Fitting a nanobody to a Bacteroidales lipocalin-like protein

This site on a lipocalin-like domain-containing protein from Bacteroidales mixes aromatic and aliphatic side chains with polar and charged ones. A binder has to cover the greasy surface without stranding polar groups that give up their water. The structures and binding outcomes here are computed predictions, not measurements.

Target: MKKFLCFSLILLAFACASDPQKEMEKTIVGEWCNPYTYQSTGELKGFHFKKGGDCEAINIPSLELKSWEIKDGYLIVKGQEVAEDGTKEVYETKERIGLLTRDSLSLVVQEANPRLAFLYINAKKLKK

Starting nanobody: EVQLVESGGGLVQAGGSLRLSCVASGIDIEGSALAWYRQPPGNERDWVATIQGDATYYADSVKGRFTVSRDNAKNTLYLQMNSLEPEDTATYYCWDRDLHIWGQGTLVTVSS

A model of the two together, with the target as the first chain:
């Protein structure tokens, strides 16, 4: 089966970066893309988090995202995953935010060392 | 059409080694955030290893025994598994985070 109903849901005790949620919510608004894919292909792929909690995937046709929120240092993204046959399944992720600056976002790979993360760069910086 | 196809699974005795391959087609995997997951019989999928750019990450249970790598010329992700243990028995899947696609899986069975 090429399709997975649910990405890994891993609850980690948040140890070091549980403050200030409002600042994170302001900072995460924007477009966040894989810098290595951009370097190698010229394509922007990632996520657009909108003010007010809506979100969209950027050039990821299998994802029809709807919403995001930050809770207790975790980024929660919800939507639907579209299979090759067109069927839609619930998509929901809960990933700890490791680093969030104006330019960089990292999402911690679960169960692992806190420094193990998927890296995204703000698209405005990548396009410069 | 984008596809990920795993291969290299099989039956191996404890202490043995296997190398899994995940061949991608329809995309260039250079730069992609790629991962290996495994699903032991009767259990949920567990994260095993991730590669993004030059960075590699491993679950504690496989660190030091497994190595993830990528050959961009062959458009292939690898998982070298050494010192295999019966608890490594699982169906192994590769996953492209950027496209949110999974392979079909390859079964690894480790016996004594």
């Amino acid at each position: 089966m090429k399709k997975f109903l649910c990405f890994s849901l891993i609850l980690l005790a948040f140890a070091c970066a549980s403050d200030p949620q409002k600042e994170m919510e302001k900072t995460i608004v924007g477009e966040w893309c894989n810098p290595y894919t951009y370097q190698s292909t010229g394509e922007l792929k990632g996520f657009h988090f909108k003010k007010g909690g809506d979100c969209e995937a950027i050039n990821i046709p299998s994802l029809e995202l709807k919403s995001w929120e930050i809770k207790d240092g975790y980024l929660i993204v919800k939507g639907q995953e579209v299979a090759e046959d067109g069927t839609k399944e619930v998509y929901e992720t809960k990933e700890r935010i490791g680093l969030l600056t104006r330019d960089s976002l990292s999402l911690v790979v679960q169960e692992a060392n806190p420094r193990l993360a998927f890296l995204y760069i703000n698209a405005k910086k990548l396009k410069k | 059409e984008v596809q990920l196809v795993e291969s290299g699974g099989g039956l191996v005795q404890a202490g043995g080694s296997l190398r899994l391959s995940c061949v991608a087609s329809g995309i260039d995997i250079e730069g992609s955030a790629l991962a290996w997951y495994r699903q032991p019989p009767g259990n949920e999928r567990d994260w095993v290893a991730t590669i993004q750019g030059d960075a590699t990450y491993y679950a504690d249970s496989v660190k030091g025994r497994f190595t993830v790598s990528r050959d961009n010329a062959k458009n292939t992700l690898y998982l070298q598994m050494n010192s295999l243990e019966p608890e490594d028995t699982a169906t192994y899947y590769c996953w492209d985070r950027d496209l949110h696609i999974w392979g079909q899986g390859t079964l690894v069975t480790v016996s004594s």

Numbering runs sequentially along each chain and follows no antibody scheme. Each variant is built on, and compared with, the running best, initially the starting nanobody.

What does G53I/Y58L do in CDR2?

Result: It is predicted to be damaging. The binder's Gly53 and Tyr58 only graze target Tyr36 and Leu116, respectively, yet the variant has no reliable pose. Such light contacts do not explain the loss.

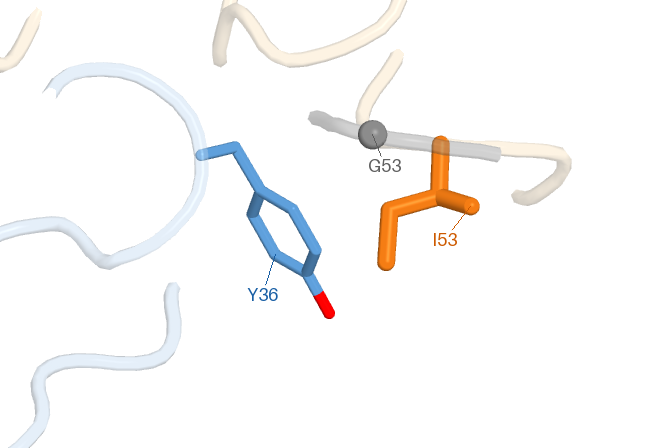
G53I beside target Tyr36, with old side chains in gray, new ones in orange and target residues in blue. These views use one predicted model apiece and draw its polar contacts as dashes; the discussion ignores those that don't recur across predictions.

How does G31Y/R97Y, spanning CDR1 and CDR3, fare?

Result: The pair is predicted to be damaging, and docking becomes uncertain. Binder Gly31 hydrogen-bonds through its backbone to target Asn34 and Thr37. Binder Arg97 forms a salt bridge with target Glu95, lies against Phe118 and hydrogen-bonds to Tyr120. Tyrosine may crowd the first position and cannot supply the charge at the second.

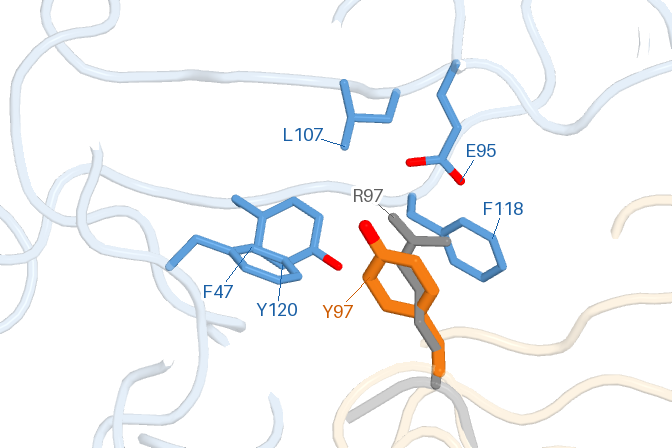
R97Y overlaid on the earlier pose, with target Glu95, Phe118 and Tyr120.

What about S32I alone, in CDR1?

Result: This substitution is predicted to be damaging. Binder Ser32 brushes target Asn34 and Thr37, whereas isoleucine yields no dependable pose. A branched hydrocarbon probably fits poorly by this polar pair.

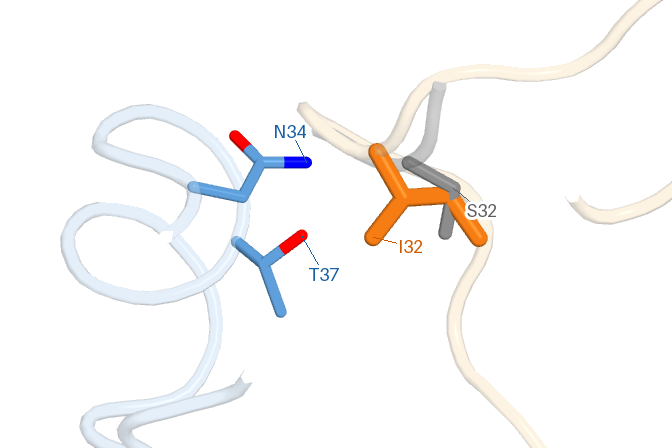
S32I overlaid on the earlier pose, with target Asn34 and Thr37.

How does CDR2 respond to G53Y/Y58I?

Result: The prediction is that the pair is damaging, with no settled binding position. The binder's loop may need glycine's flexibility near target Tyr36, but the simultaneous loss of Tyr58 prevents assigning the cause.

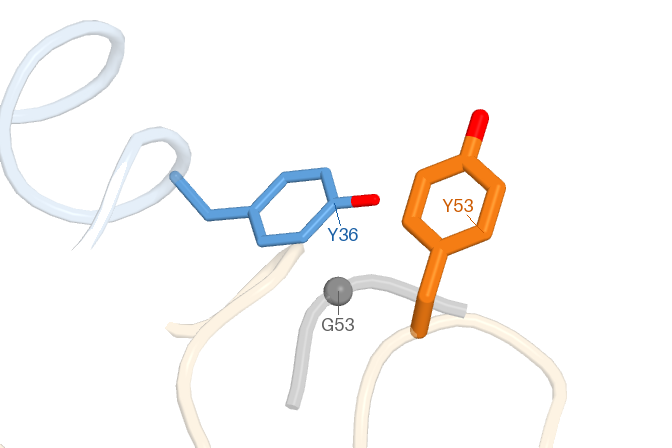
G53Y beside target Tyr36.

What follows from S32L/Y58W?

Result: These substitutions are predicted to be damaging, leaving the pose unresolved. Leucine, like isoleucine, may be too bulky beside target Asn34 and Thr37, though the binder's larger ring at 58 could also contribute.

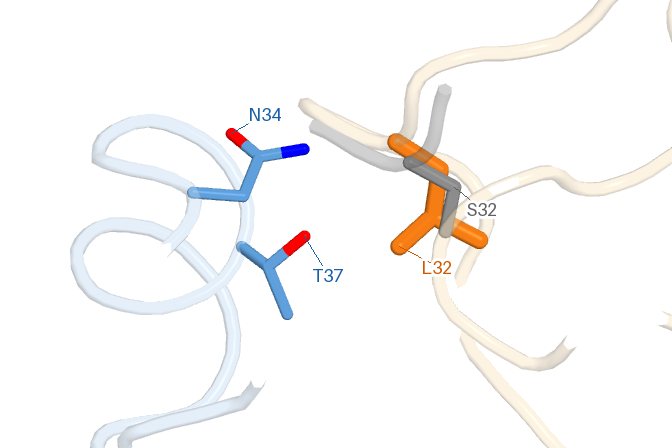
S32L with target Asn34 and Thr37.

What happens with R97G/D98G in CDR3?

Result: The change is predicted to be damaging, and no trustworthy pose remains. Glycines cannot reproduce binder Arg97's salt bridge or binder Asp98's hydrogen bonds to target Asn34 and Thr37, and they probably loosen the loop too.

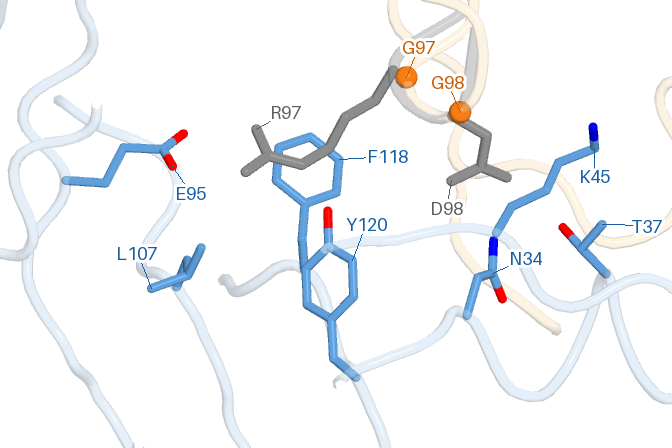
R97G/D98G overlaid on the earlier pose, with target Asn34, Thr37, Glu95, Phe118 and Tyr120.

What is the effect of L34M in CDR1?

Result: It is predicted to be advantageous and joins the running best. Neither side chain steadily contacts the target, and binder Gly31 even loses its hydrogen bond to target Thr37. The contacts do not explain the gain; altered packing within the nanobody is one possibility.

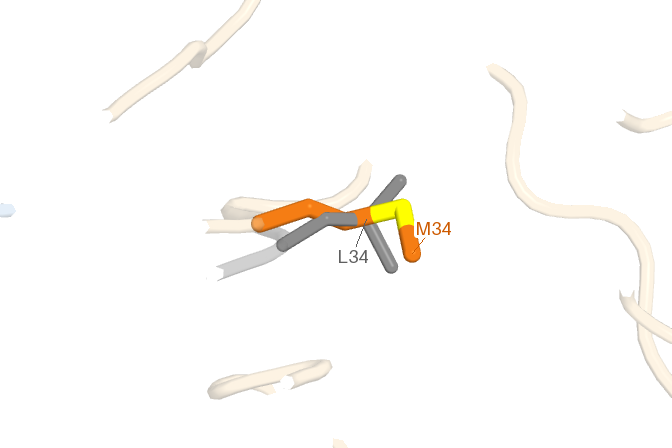
L34M, with no target residue close enough to be drawn.

How does L99F/H100N perform in CDR3?

Result: The pair is predicted to be strongly advantageous and is carried forward. Binder Phe99 keeps the backbone hydrogen bond to target Ser62 and rests on Lys45, whose long side chain offers a plausible surface for a ring. Binder Asn100 retains histidine's contact with target Leu63, gives up Tyr91 and hydrogen-bonds to Ser62. The binder's Glu1 also stops pressing against target Glu84, perhaps easing repulsion. Neither substitution can be credited alone.

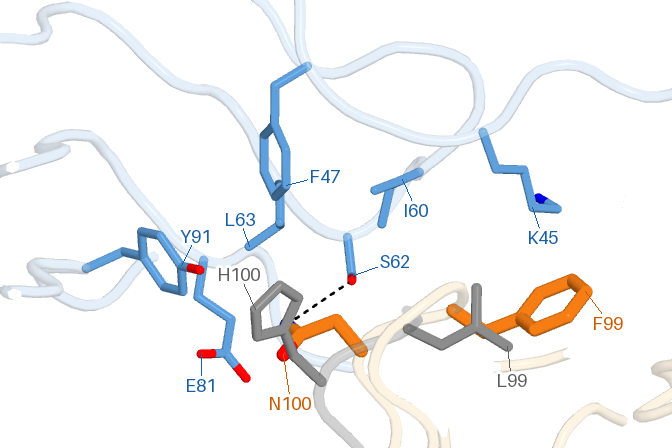
L99F/H100N with target Lys45, Ser62, Leu63 and Tyr91.

What does T50D/Q52W do in CDR2?

Result: It is predicted to be severely damaging, with no credible pose. Binder Thr50 sits against target Phe118, likely a poor place for a charge. Binder Gln52 nestles against target Tyr36 and Leu119, hydrogen-bonding to Asn34 and the Leu119 backbone. Tryptophan probably cannot match that amide's fit.

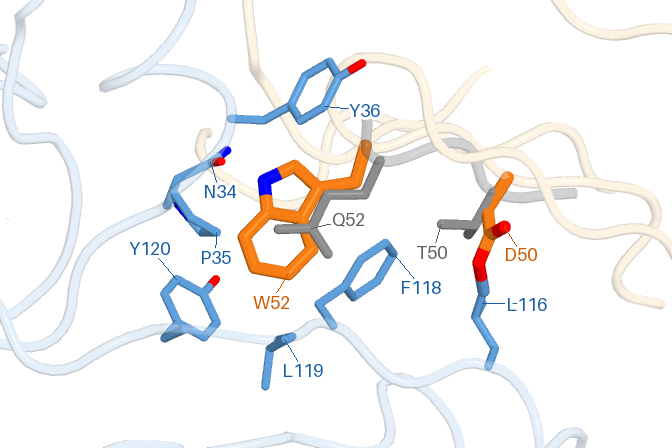
T50D/Q52W with target Asn34, Tyr36, Phe118 and Leu119.

Where does R97H/D98L leave the design?

Result: These CDR3 substitutions are predicted to be highly damaging, and placement becomes unreliable. Histidine, shorter than arginine and mostly neutral, is unlikely to keep the salt bridge to target Glu95. Leucine's side chain cannot hydrogen-bond to target Asn34 or Thr37.

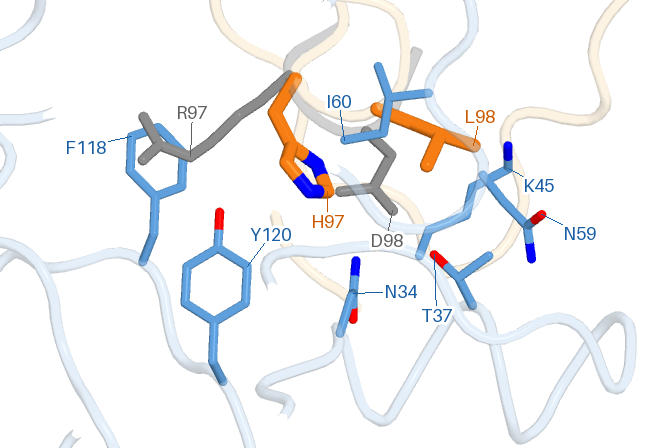
R97H/D98L overlaid on the earlier pose, with target Asn34, Thr37, Phe118 and Tyr120.

How does Q52I/N100D compare?

Result: The combination is predicted to be very damaging and gives no convincing pose. Isoleucine removes the binder amide that bonds to target Asn34 and Leu119. Aspartate puts a charge where binder Asn100 meets target Ser62 and Leu63. Either could be responsible.

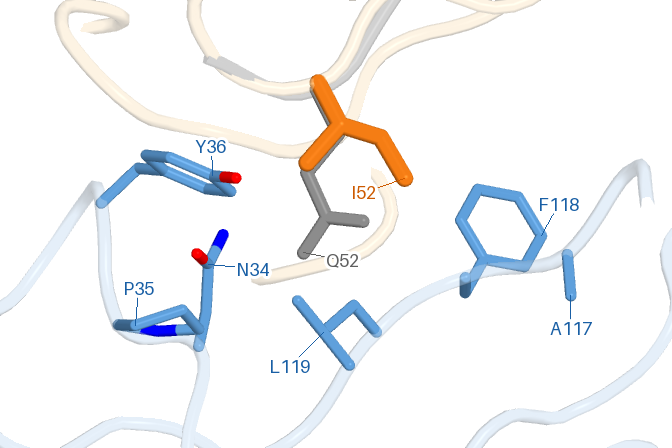
Q52I overlaid on the earlier pose, with target Asn34, Tyr36 and Leu119.

What comes of G53S/Y57H in CDR2?

Result: The pair is predicted to be damaging. Binder Ser53 meets target Tyr36 more fully than glycine does, but binder His57 reaches only target Leu116, where tyrosine also covers Ala117. The smaller, more polar ring may cover this patch less well, or the loop may miss its glycine.

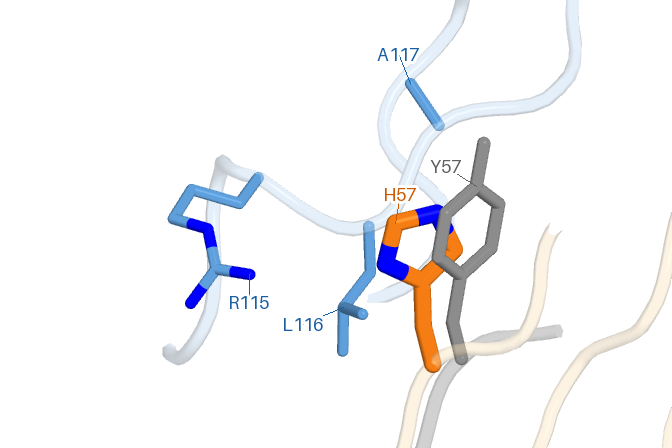
Y57H with target Arg115, Leu116 and Ala117.

What is the outcome of E30N/A55V, in CDR1 and CDR2?

Result: It is predicted to be advantageous and becomes the running best. Binder Glu30 hydrogen-bonds to target Ser40 through its backbone; Asn30 stays against Ser40 and bonds through its side chain, plausibly a good match for a hydroxyl. Binder Val55 skims target Tyr36, with which alanine has no steady contact. Their separate contributions are unknown.

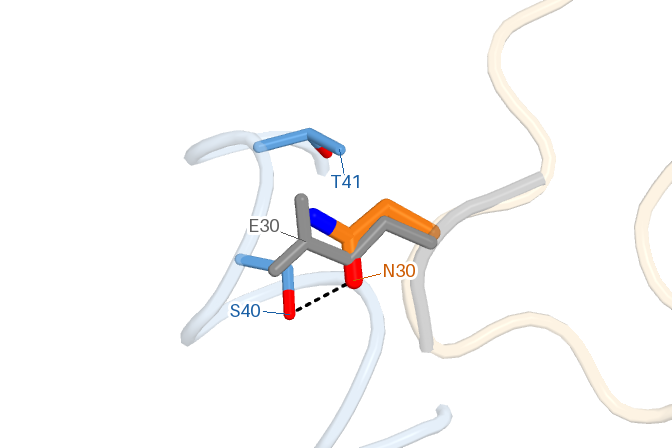
E30N with target Ser40 and Thr41.

How does N30E/N100S fare?

Result: This variant is predicted to be severely damaging. Binder Glu30 touches target Ser40 but loses the hydrogen bond. Binder Ser100 keeps target Leu63, by now Asn100's only steady partner, and adds a hydrogen bond to Glu81. An added bond evidently does not guarantee a better design.

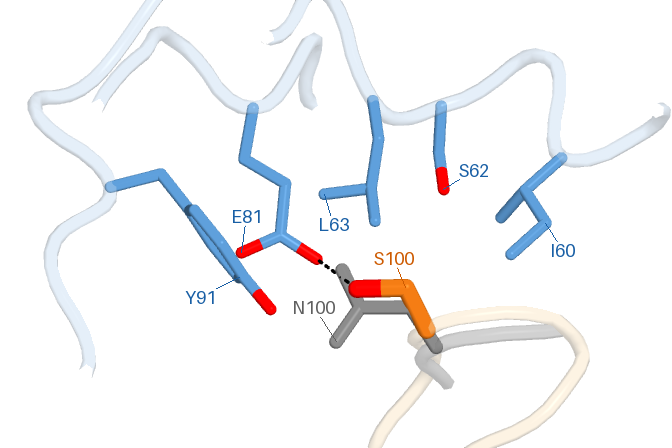
N100S with target Ser62, Leu63 and Glu81.

What does N30E/S32K do in CDR1?

Result: It is predicted to be highly damaging. Binder Glu30 returns to a backbone bond with target Ser40. Binder Lys32 grazes target Asn34, Thr37 and now Lys45, a potentially repulsive neighbor. Other contacts shift: target Tyr120 trades binder Arg97 for Asp98 as its hydrogen-bond partner, and target Ala117 loses binder Tyr57. The larger lysine may be unsettling the interface.

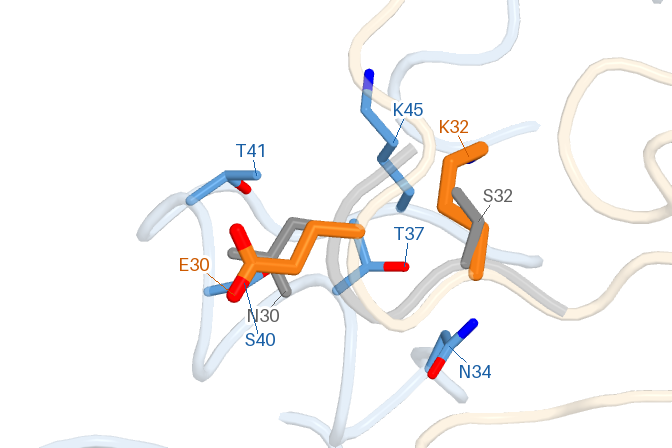
N30E/S32K with target Asn34, Thr37, Ser40 and Lys45.

What happens with S32R/Q52K?

Result: The pair is predicted to be very damaging, with no well-defined pose. Arginine brings bulk to binder position 32, like every replacement tried there. Lysine at 52 can donate hydrogen bonds but, unlike glutamine, cannot accept them, which may matter beside target Asn34 and Leu119.

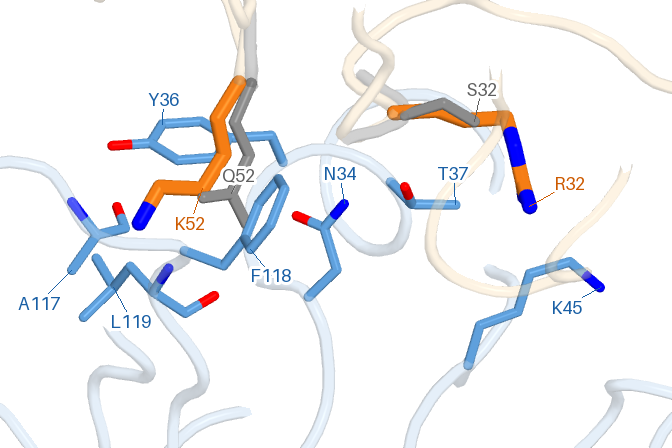
S32R/Q52K overlaid on the earlier pose, with target Asn34, Thr37, Lys45 and Leu119.

The overall best design carries E30N/L34M/A55V/L99F/H100N. It is predicted to be strongly advantageous relative to the start, and its modelled interface is confident.

Final nanobody: EVQLVESGGGLVQAGGSLRLSCVASGIDINGSAMAWYRQPPGNERDWVATIQGDVTYYADSVKGRFTVSRDNAKNTLYLQMNSLEPEDTATYYCWDRDFNIWGQGTLVTVSS

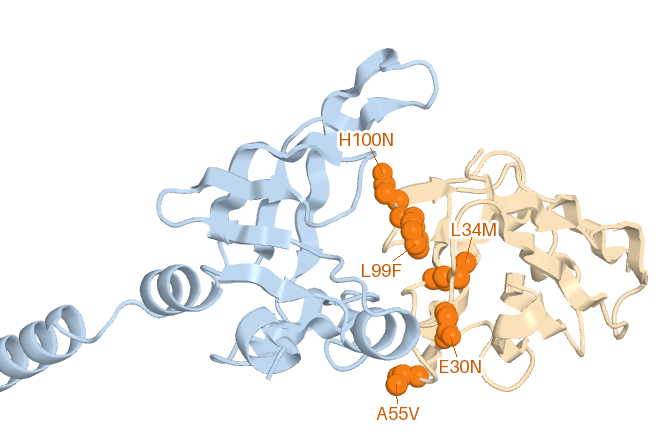
The final complex, with the target in pale blue, the binder in pale orange and the substituted side chains as orange spheres.

The predictions favor uncharged cover for the target's hydrophobic patch. Binder Ala33, Thr50 and Trp95 gather around target Phe118, while the rings of framework Trp47 and CDR2 Tyr57 cover target Leu116 and its neighbors. Around this they favor matched polar groups on the binder: arginine at 97 for target Glu95 and Tyr120, aspartate at 98 for Asn34 and Thr37, and glutamine at 52 for Asn34 and the Leu119 backbone. They also favor asparagine at 30 by target Ser40, together with valine at 55, and phenylalanine at 99 on target Lys45, together with asparagine at 100 by Leu63. Methionine at binder position 34 is preferred despite making no steady contact.

The predictions argue against bulk at binder position 32. With less certainty, since these changes come only in pairs, they discourage replacing the binder's Gly31, Gly53 or Tyr58, or giving up the polar side chains at 52, 97 and 98.